# Fitting a nanobody to a helical surface of mixed chemistry

A surface that mixes hydrocarbon with charge poses a chemical problem: a binder must cover the oily side chains without stranding nearby charges away from water or a partner. The target here, an ACB domain-containing protein from flowering plants (Mesangiospermae), presents such a surface, mostly on helices.

Target sequence: MGLKEDFEEYAEKAKALPETQSTSNEDKLILYGLFKHATVGVANTARPGMCNMRERAKWDAWEAVKDKSKEEAMNDYITKVKQLQEEAAAAGAC

Starting nanobody: DVQLQASGGGSVQAGGSLRLSCVASQNLSSSYEMGWYRQVPGSQRERVALIYHRLPLFAGSVEGRFTISRDNAKNSIYLQMNNLKPEDSAVYYCRALLSSSYWGQGTQVTVSS

Here is the predicted structure of the unmutated complex.
Amino acid sequence: MGLKEDFEEYAEKAKALPETQSTSNEDKLILYGLFKHATVGVANTARPGMCNMRERAKWDAWEAVKDKSKEEAMNDYITKVKQLQEEAAAAGAC
Amino acid sequence: DVQLQASGGGSVQAGGSLRLSCVASQNLSSSYEMGWYRQVPGSQRERVALIYHRLPLFAGSVEGRFTISRDNAKNSIYLQMNNLKPEDSAVYYCRALLSSSYWGQGTQVTVSS
Repeated sequence: MGLKEDFEEYAEKAKALPETQSTSNEDKLILYGLFKHATVGVANTARPGMCNMRERAKWDAWEAVKDKSKEEAMNDYITKVKQLQEEAAAAGAC
Repeated sequence: DVQLQASGGGSVQAGGSLRLSCVASQNLSSSYEMGWYRQVPGSQRERVALIYHRLPLFAGSVEGRFTISRDNAKNSIYLQMNNLKPEDSAVYYCRALLSSSYWGQGTQVTVSS
């Protein structure tokens, strides 16, 4: 199973993460940025204006990883999803 | 295997400042997420601040009072804590995310009123 296939698998698994209390807004921003870079590459749109703070935060997270390759972003995304799954499992055990 | 060494904790009066340091045993330039967590006995470890590549993100309770930075040349991250409050008292842990999560040992921060 290749890196792209693993990335797609974990992108599906990540859909369940927003339903847990262990997944913060910050974690969602990190996942968004890595996903956008892995699928699109470097941010290719203008930074949203201050009247659109949520979209601005998402764009900033995407722009923050501009120095990574798409492959590095895929690996980092998979790692982050695994970490959040482990944290959710630990929280559920309590 | 990555080892993290946290330091800079201590006792301070409310309103005071402290600067925490975390030094890694190897290069962290490939890490996209590093940060600081804190824990009071009997509670879960909570995230205080993180730096996502070059983007800092903070818990609401510390926003505007804490800053975070990384120095890849020194394999270090720093947490500058200003205007400290008694509720900031905790053991502070640094963390780096690479292939897995690596944690430093804690450093105690005590803020007296």

Every structure here is computed rather than measured, and every verdict on binding is a prediction drawn from the modelled interface. Numbering runs sequentially along each chain and follows no antibody scheme. Each step makes one or more swaps in the baseline, the best nanobody so far.

## The binding loops and the charged patch

Step 1. What does E33L/L55I/S99L, a swap in each of the binder's CDR loops, do to the complex?

Prediction: The variant is a far poorer predicted binder, and the baseline stays. In the starting binder, E33 forms a salt bridge with target K80, L55 rests on target D60 and A61, and S99 grazes target T79. The variant cannot be placed reliably. Losing the charge pair is a plausible cause, but the swaps are not tested separately.

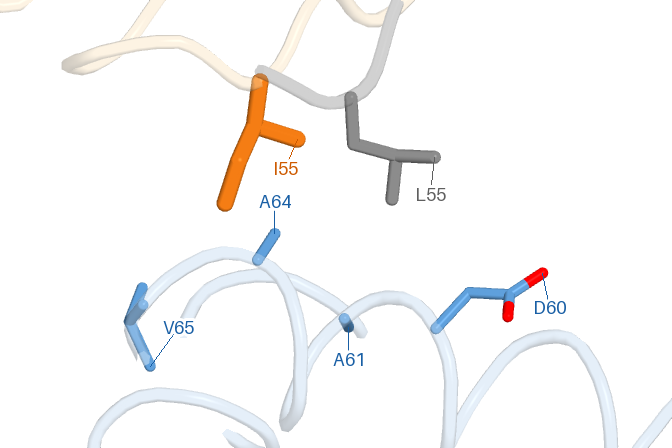
Binder swap L55I, with the old side chain in gray, the new one in orange, and target D60, A61, A64 and V65 in blue. Each close-up shows one of several predicted models, with close polar atoms joined by dashes; some don't hold up in repeat predictions, and the text doesn't count them.

Step 2. What if two binder leucines turn polar, through L50R/L98S in CDR2 and CDR3?

Prediction: Modelled stability is about the same, so neither swap is kept. Binder L50 lies against target I30, whereas R50 hydrogen-bonds to target S24 and pairs with D27, close to the like charge of K80. The backbone of binder S98 bonds to target Q83. Elsewhere, binder R47 gains a salt bridge to target E87, while binder Y32 and Y52 lose hydrogen bonding. Gains and losses appear to cancel.

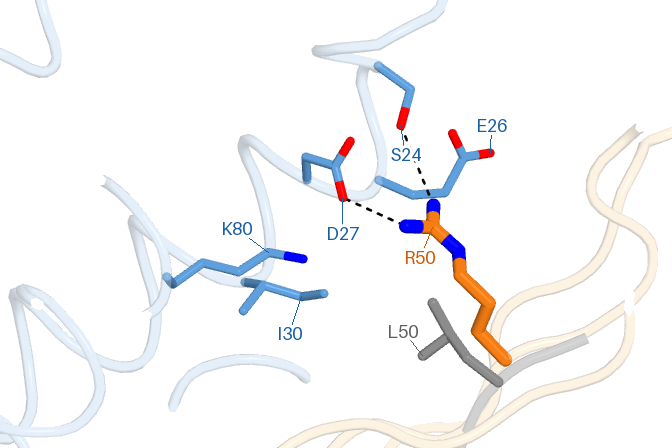
Binder swap L50R beside target S24, E26, D27, I30 and K80.

Step 3. How does removing a CDR3 side chain with S101G affect the design?

Prediction: Expected binding is essentially unchanged, and serine stays. Binder S101 only brushes target Q83, and glycine makes no lasting contact. Binder R95 settles against that glutamine, while binder Y32 loses its bond to the backbone of target D76. The serine seems to contribute little.

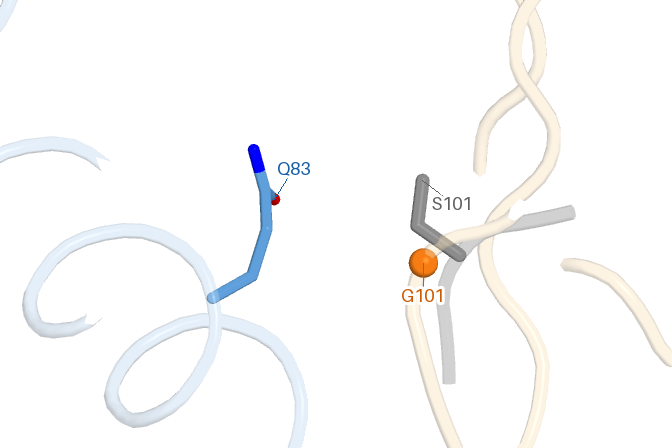
Binder swap S101G near target Q83.

Step 4. What follows from putting a proline and a histidine into CDR3 with L97P/S101H?

Prediction: The pair is predicted to be roughly neutral and is not carried forward. Binder L97 leans on target Q83, while P97 reaches it through a backbone hydrogen bond and binder L98 takes over the packing. Binder H101 just skims target E86. One residue standing in for its neighbour may explain the even result.

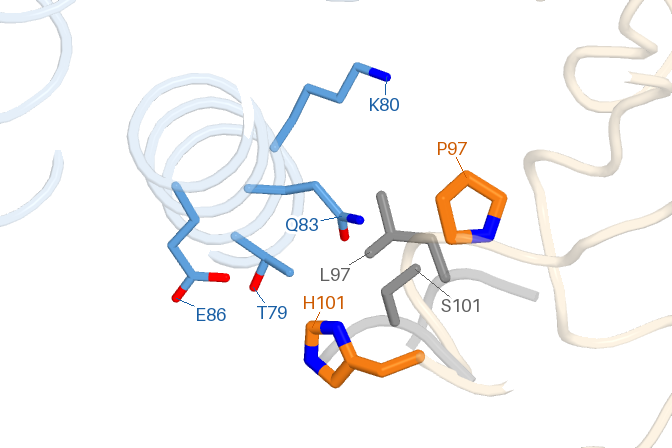
Binder swaps L97P/S101H with target T79, K80, Q83 and E86.

## The hydrophobic patch and its neighbours

Step 5. How does the complex respond to Y52D/L98V, an acid in CDR2 and a shorter side chain in CDR3?

Prediction: These swaps are predicted to destabilize it severely, and both are dropped. Binder Y52 nestles among target I30, L34, A61, A64 and V65, whereas binder L98 hardly reaches target T79. No dependable pose emerges for the variant. A charge facing this oily patch is the likelier culprit, though that is an inference.

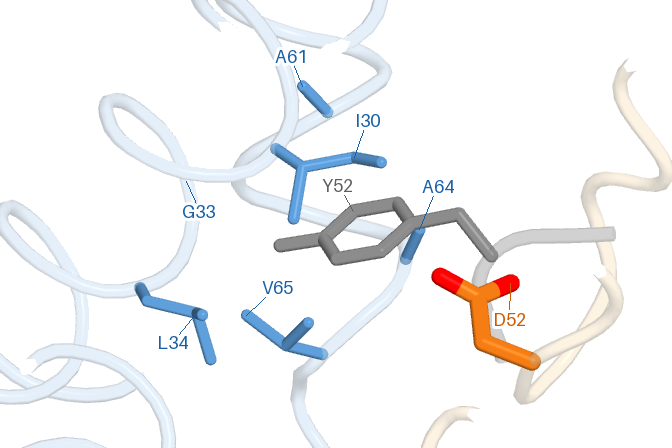
Binder swap Y52D with target I30, G33, L34, A61, A64 and V65.

Step 6. What happens when Y52F removes only the hydroxyl at that position?

Prediction: This design is a better predicted binder and becomes the baseline. Binder F52 gives up tyrosine's hydrogen bonds to the backbone of target I30 and L34, but still sits against those residues and A61, A64 and V65. Burying a hydroxyl means stripping water from it, and the bonds it makes here may not repay that cost.

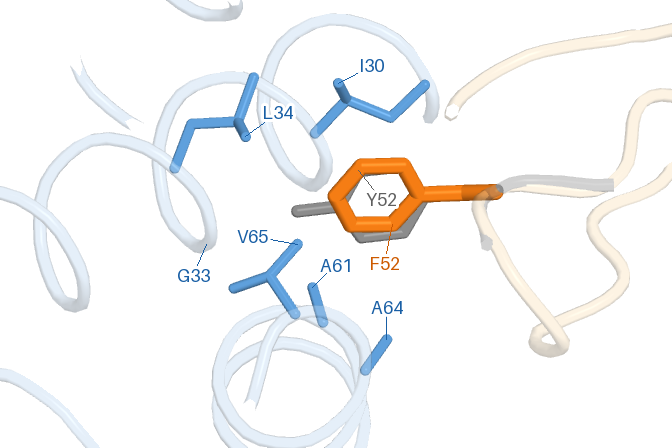
Binder swap Y52F among target I30, G33, L34, A61, A64 and V65.

Step 7. What is the effect of E33H, which trades a CDR1 acid for a mostly neutral ring?

Prediction: A large destabilization is predicted, so glutamate remains. Binder E33 touches target I30 and pairs with target K80, despite lying near the like-charged D27. With histidine, the nanobody has no well-defined placement. This lone swap shows that the position matters, probably because its negative charge answers the target's lysine.

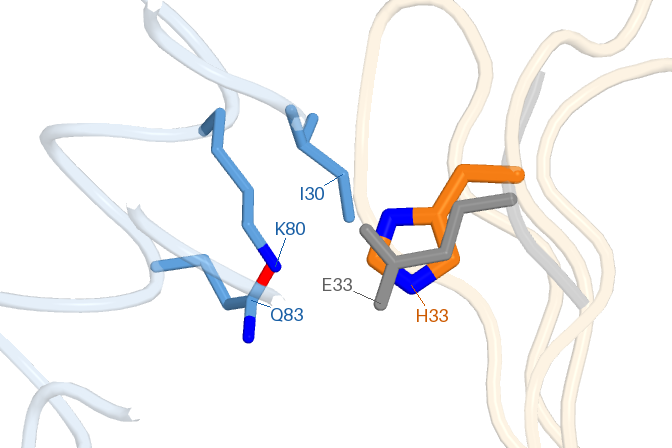
Binder swap E33H near target I30, K80 and Q83.

Step 8. Where does L55A/L97F lead, shrinking a CDR2 leucine and enlarging one in CDR3?

Prediction: It gives a much poorer predicted binder, and the baseline holds. Binder L55 covers target D60 and A61, and binder L97 now meets target T79. The variant's pose is too uncertain to interpret. Alanine could leave a gap, phenylalanine could crowd the helix, or both.

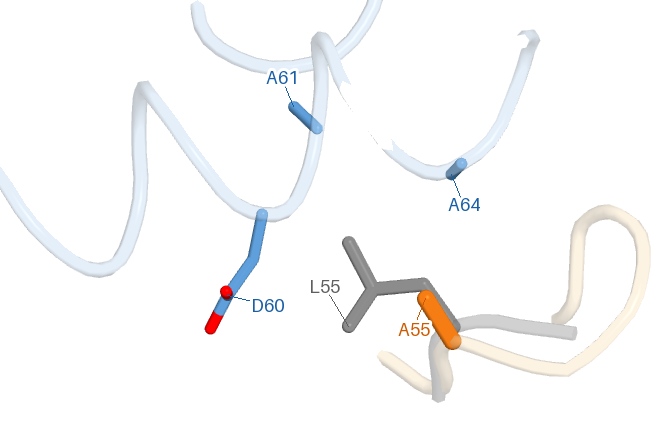
Binder swap L55A, overlaid on the baseline pose, with target D60, A61 and A64.

Step 9. How does an aromatic ring fare at another CDR2 position, through L50Y?

Prediction: The swap is predicted to destabilize the complex and is set aside. Binder L50 contacts target I30, and Y50 keeps that contact while adding target E26. The contacts alone do not explain the decline, although a bulky ring might partly shield the target's acid from water.

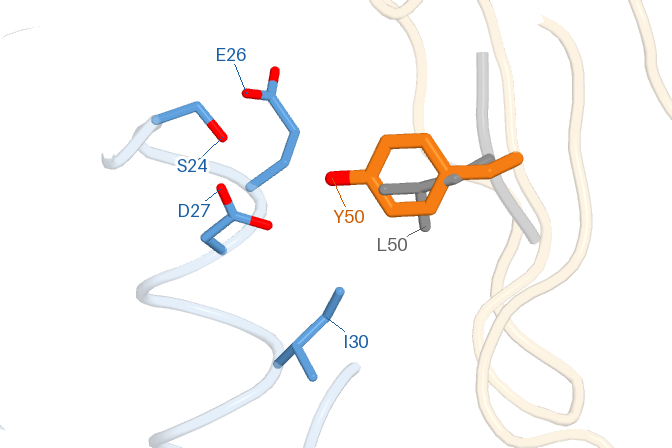
Binder swap L50Y beside target S24, E26, D27 and I30.

Step 10. What does L55G do by taking away a CDR2 side chain altogether?

Prediction: Glycine makes a poorer predicted binder, so leucine stays. The packing against target D60 and A61 disappears and the pose shifts. Binder Y32 and Y37 find new contacts, but binder R47, L50 and F52 let go of target S24, I30 and L34, respectively. The leucine seems to help seat the rest of CDR2, and glycine's flexibility may loosen it further.

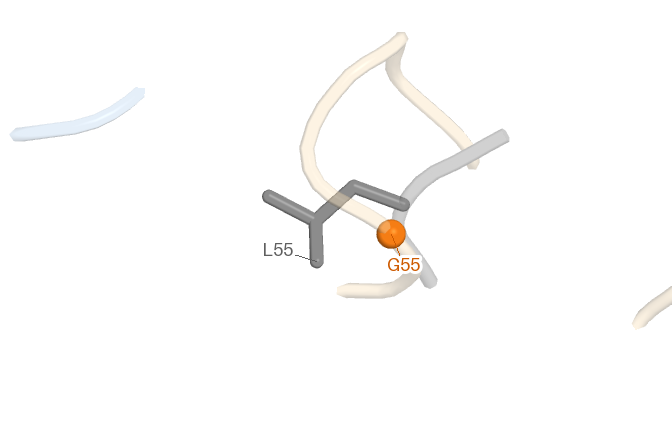
Binder swap L55G, with the baseline overlaid on the variant's pose.

Step 11. What comes of shortening another CDR2 leucine with L57V?

Prediction: The modelled complex is destabilized, and the swap is discarded. Both side chains lie against target E26, and binder L97 even gains contact with target K80, so the contacts offer no clear reason. Valine may simply cover the hydrocarbon stem of the glutamate less fully.

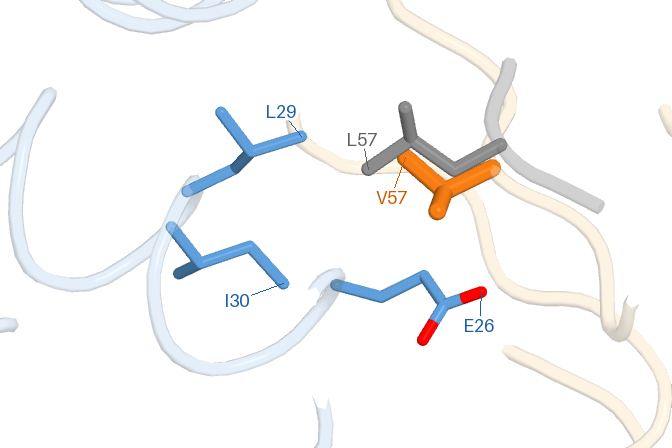
Binder swap L57V with target E26, L29 and I30.

Step 12. How does the design fare with smaller side chains in CDR2 and CDR3, through F52L/R95T?

Prediction: It becomes a far poorer predicted binder, and neither swap survives. In the baseline, binder F52 spans the hydrophobic patch, while binder R95 touches and hydrogen-bonds to target Q83, near the like charge of K80. The variant finds no convincing arrangement. Leucine may lack the breadth of a flat ring, but losing the arginine could also contribute.

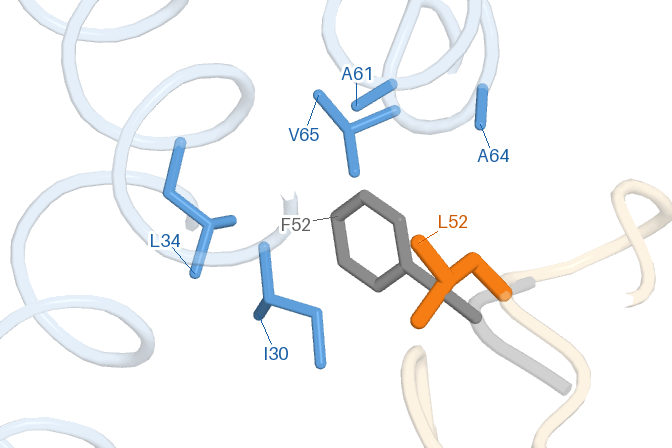
Binder swap F52L among target I30, L34, A61, A64 and V65.

## CDR1 and the helices around the patch

Step 13. What happens when adjacent CDR1 residues change together in Y32H/E33M?

Prediction: The pair is predicted to destabilize the complex greatly and is rejected. Binder Y32 rests on target D76 and bonds to the backbone of D76 and K80, while binder E33 supplies the salt bridge to that lysine. The new contacts cannot be assigned with confidence. The result fits a need for the acid, though Y32H may share the blame.

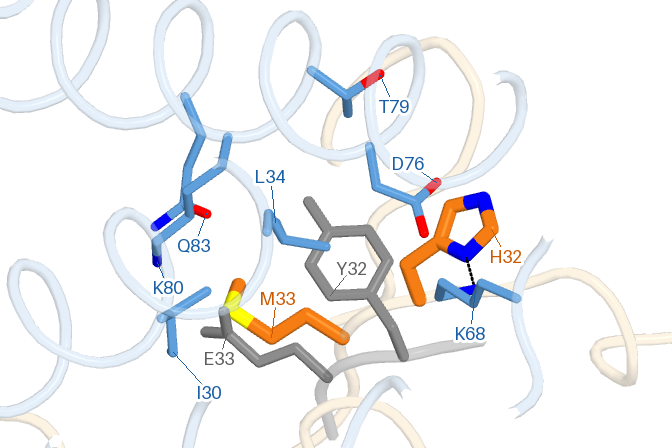
Binder swaps Y32H/E33M with target residues including I30, L34, D76 and K80.

Step 14. What if H53S/L55Y moves bulk from one CDR2 position to another?

Prediction: The result is a poorer predicted binder, leaving the baseline in place. Binder H53 lies across target A64, V65 and K68, whereas serine keeps only A64, adding a bond to its backbone. Binder Y55 retains target D60 but loses A61. The new hydrogen bond apparently cannot make up for the lost coverage, though neither swap is isolated.

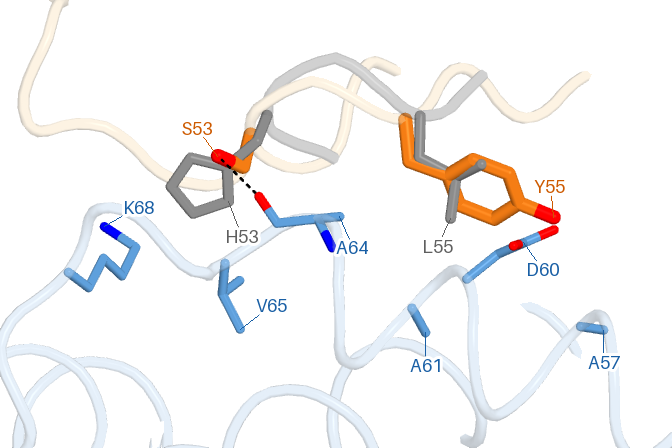
Binder swaps H53S/L55Y with target A57, D60, A61, A64, V65 and K68.

Step 15. How does the complex take S31A/Y32L/L57F, which removes hydroxyls from CDR1 and adds a ring to CDR2?

Prediction: Together these swaps are predicted to stabilize it, and all enter the baseline. Binder L32 forgoes tyrosine's hydrogen bonds and fits against target L34, T79 and K80 as well as D76. Binder F57 extends beyond target E26 to L29. Binder position 31 has no stable contact before or after. Broader nonpolar packing is a reasonable explanation, but the credit belongs to the set.

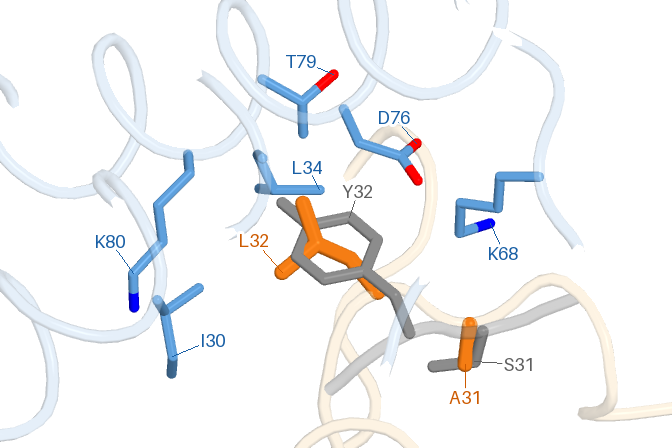
Binder swaps S31A/Y32L with target I30, L34, K68, D76, T79 and K80.

Step 16. What results from trimming side chains in CDR2 and CDR3 with L55A/F57L/R95G?

Prediction: This variant is a poorer predicted binder and is not retained. Binder L55 covers target D60, A61 and A64, but alanine only grazes A64. Binder L57 merely brushes target E26 and I30, and binder G95 forfeits the salt bridge that arginine now makes with target E87. A new pairing of binder R54 with target D67 seems too little to offset these losses.

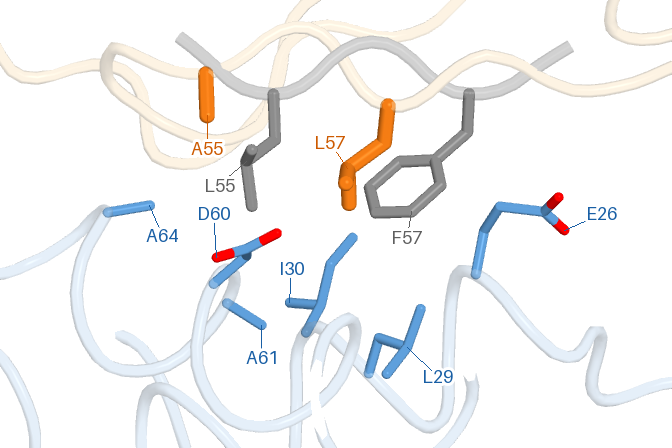
Binder swaps L55A/F57L with target E26, L29, I30, D60, A61 and A64.

Step 17. What does L28I/L98Y do, rebranching a CDR1 side chain and adding a ring to CDR3?

Prediction: It yields a better predicted binder, which becomes the baseline. Binder position 28 makes no sustained target contact in either form, and binder Y98, like the leucine, only skims target T79. Binder L32 actually loses target L34, and binder F52 loses target A61 and A64. The contacts do not explain the gain, and an effect on loop shape is only a possibility.

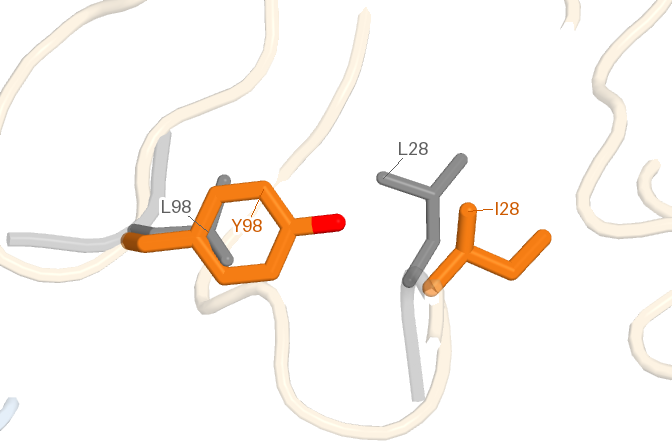
Close-up of binder swaps L28I/L98Y.

Step 18. In this altered setting, what does restoring the CDR2 hydroxyl with F52Y do?

Prediction: It is predicted to destabilize the complex, so phenylalanine stays. Binder F52 contacts target I30, L34 and V65. Tyrosine picks up target A61 and A64 but loses L34 and forms no hydrogen bond to the target. As in step 6, the patch appears to prefer a ring without a polar tip.

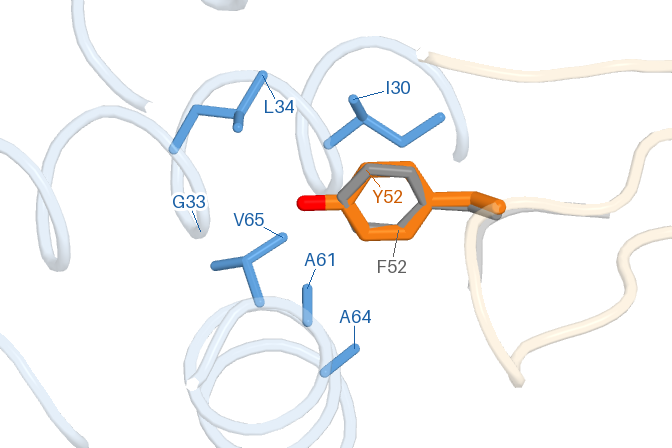
Binder swap F52Y among target I30, G33, L34, A61, A64 and V65.

## The whole interface

The best design comes from step 17 and carries L28I/S31A/Y32L/Y52F/L57F/L98Y. It is a far better predicted binder than the start, although confidence in its modelled interface is moderate.

Final nanobody: DVQLQASGGGSVQAGGSLRLSCVASQNISSALEMGWYRQVPGSQRERVALIFHRLPFFAGSVEGRFTISRDNAKNSIYLQMNNLKPEDSAVYYCRALYSSSYWGQGTQVTVSS

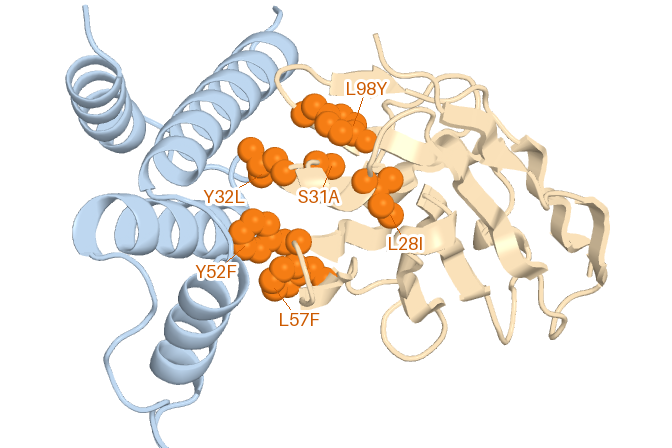
The final complex, with the target in pale blue, the binder in pale orange and side chains that differ from the start as orange spheres.

The predictions favor a nonpolar centre bordered by matched charges. The clearest preferences are for phenylalanine at binder position 52, against target I30, L34 and V65, and glutamate at binder position 33, paired with target K80. Leucine suits binder position 55, over target D60, A61 and A64. Binder L32 and F57 extend the packing, though they arrive together with A31, and I28 and Y98 are supported only as a pair.

Around the edge, binder H53 covers target A64, V65 and K68. Binder R47 pairs with target D27, binder R54 with target D60 and E63, and binder R95 with target E87, but none of these edge positions is tested alone.

The predictions argue against replacing the binder's acid at 33, adding polarity at 52, shrinking 55 or 57, or placing tyrosine at 50. On this surface, an extra contact or hydrogen bond does not by itself make a better predicted binder.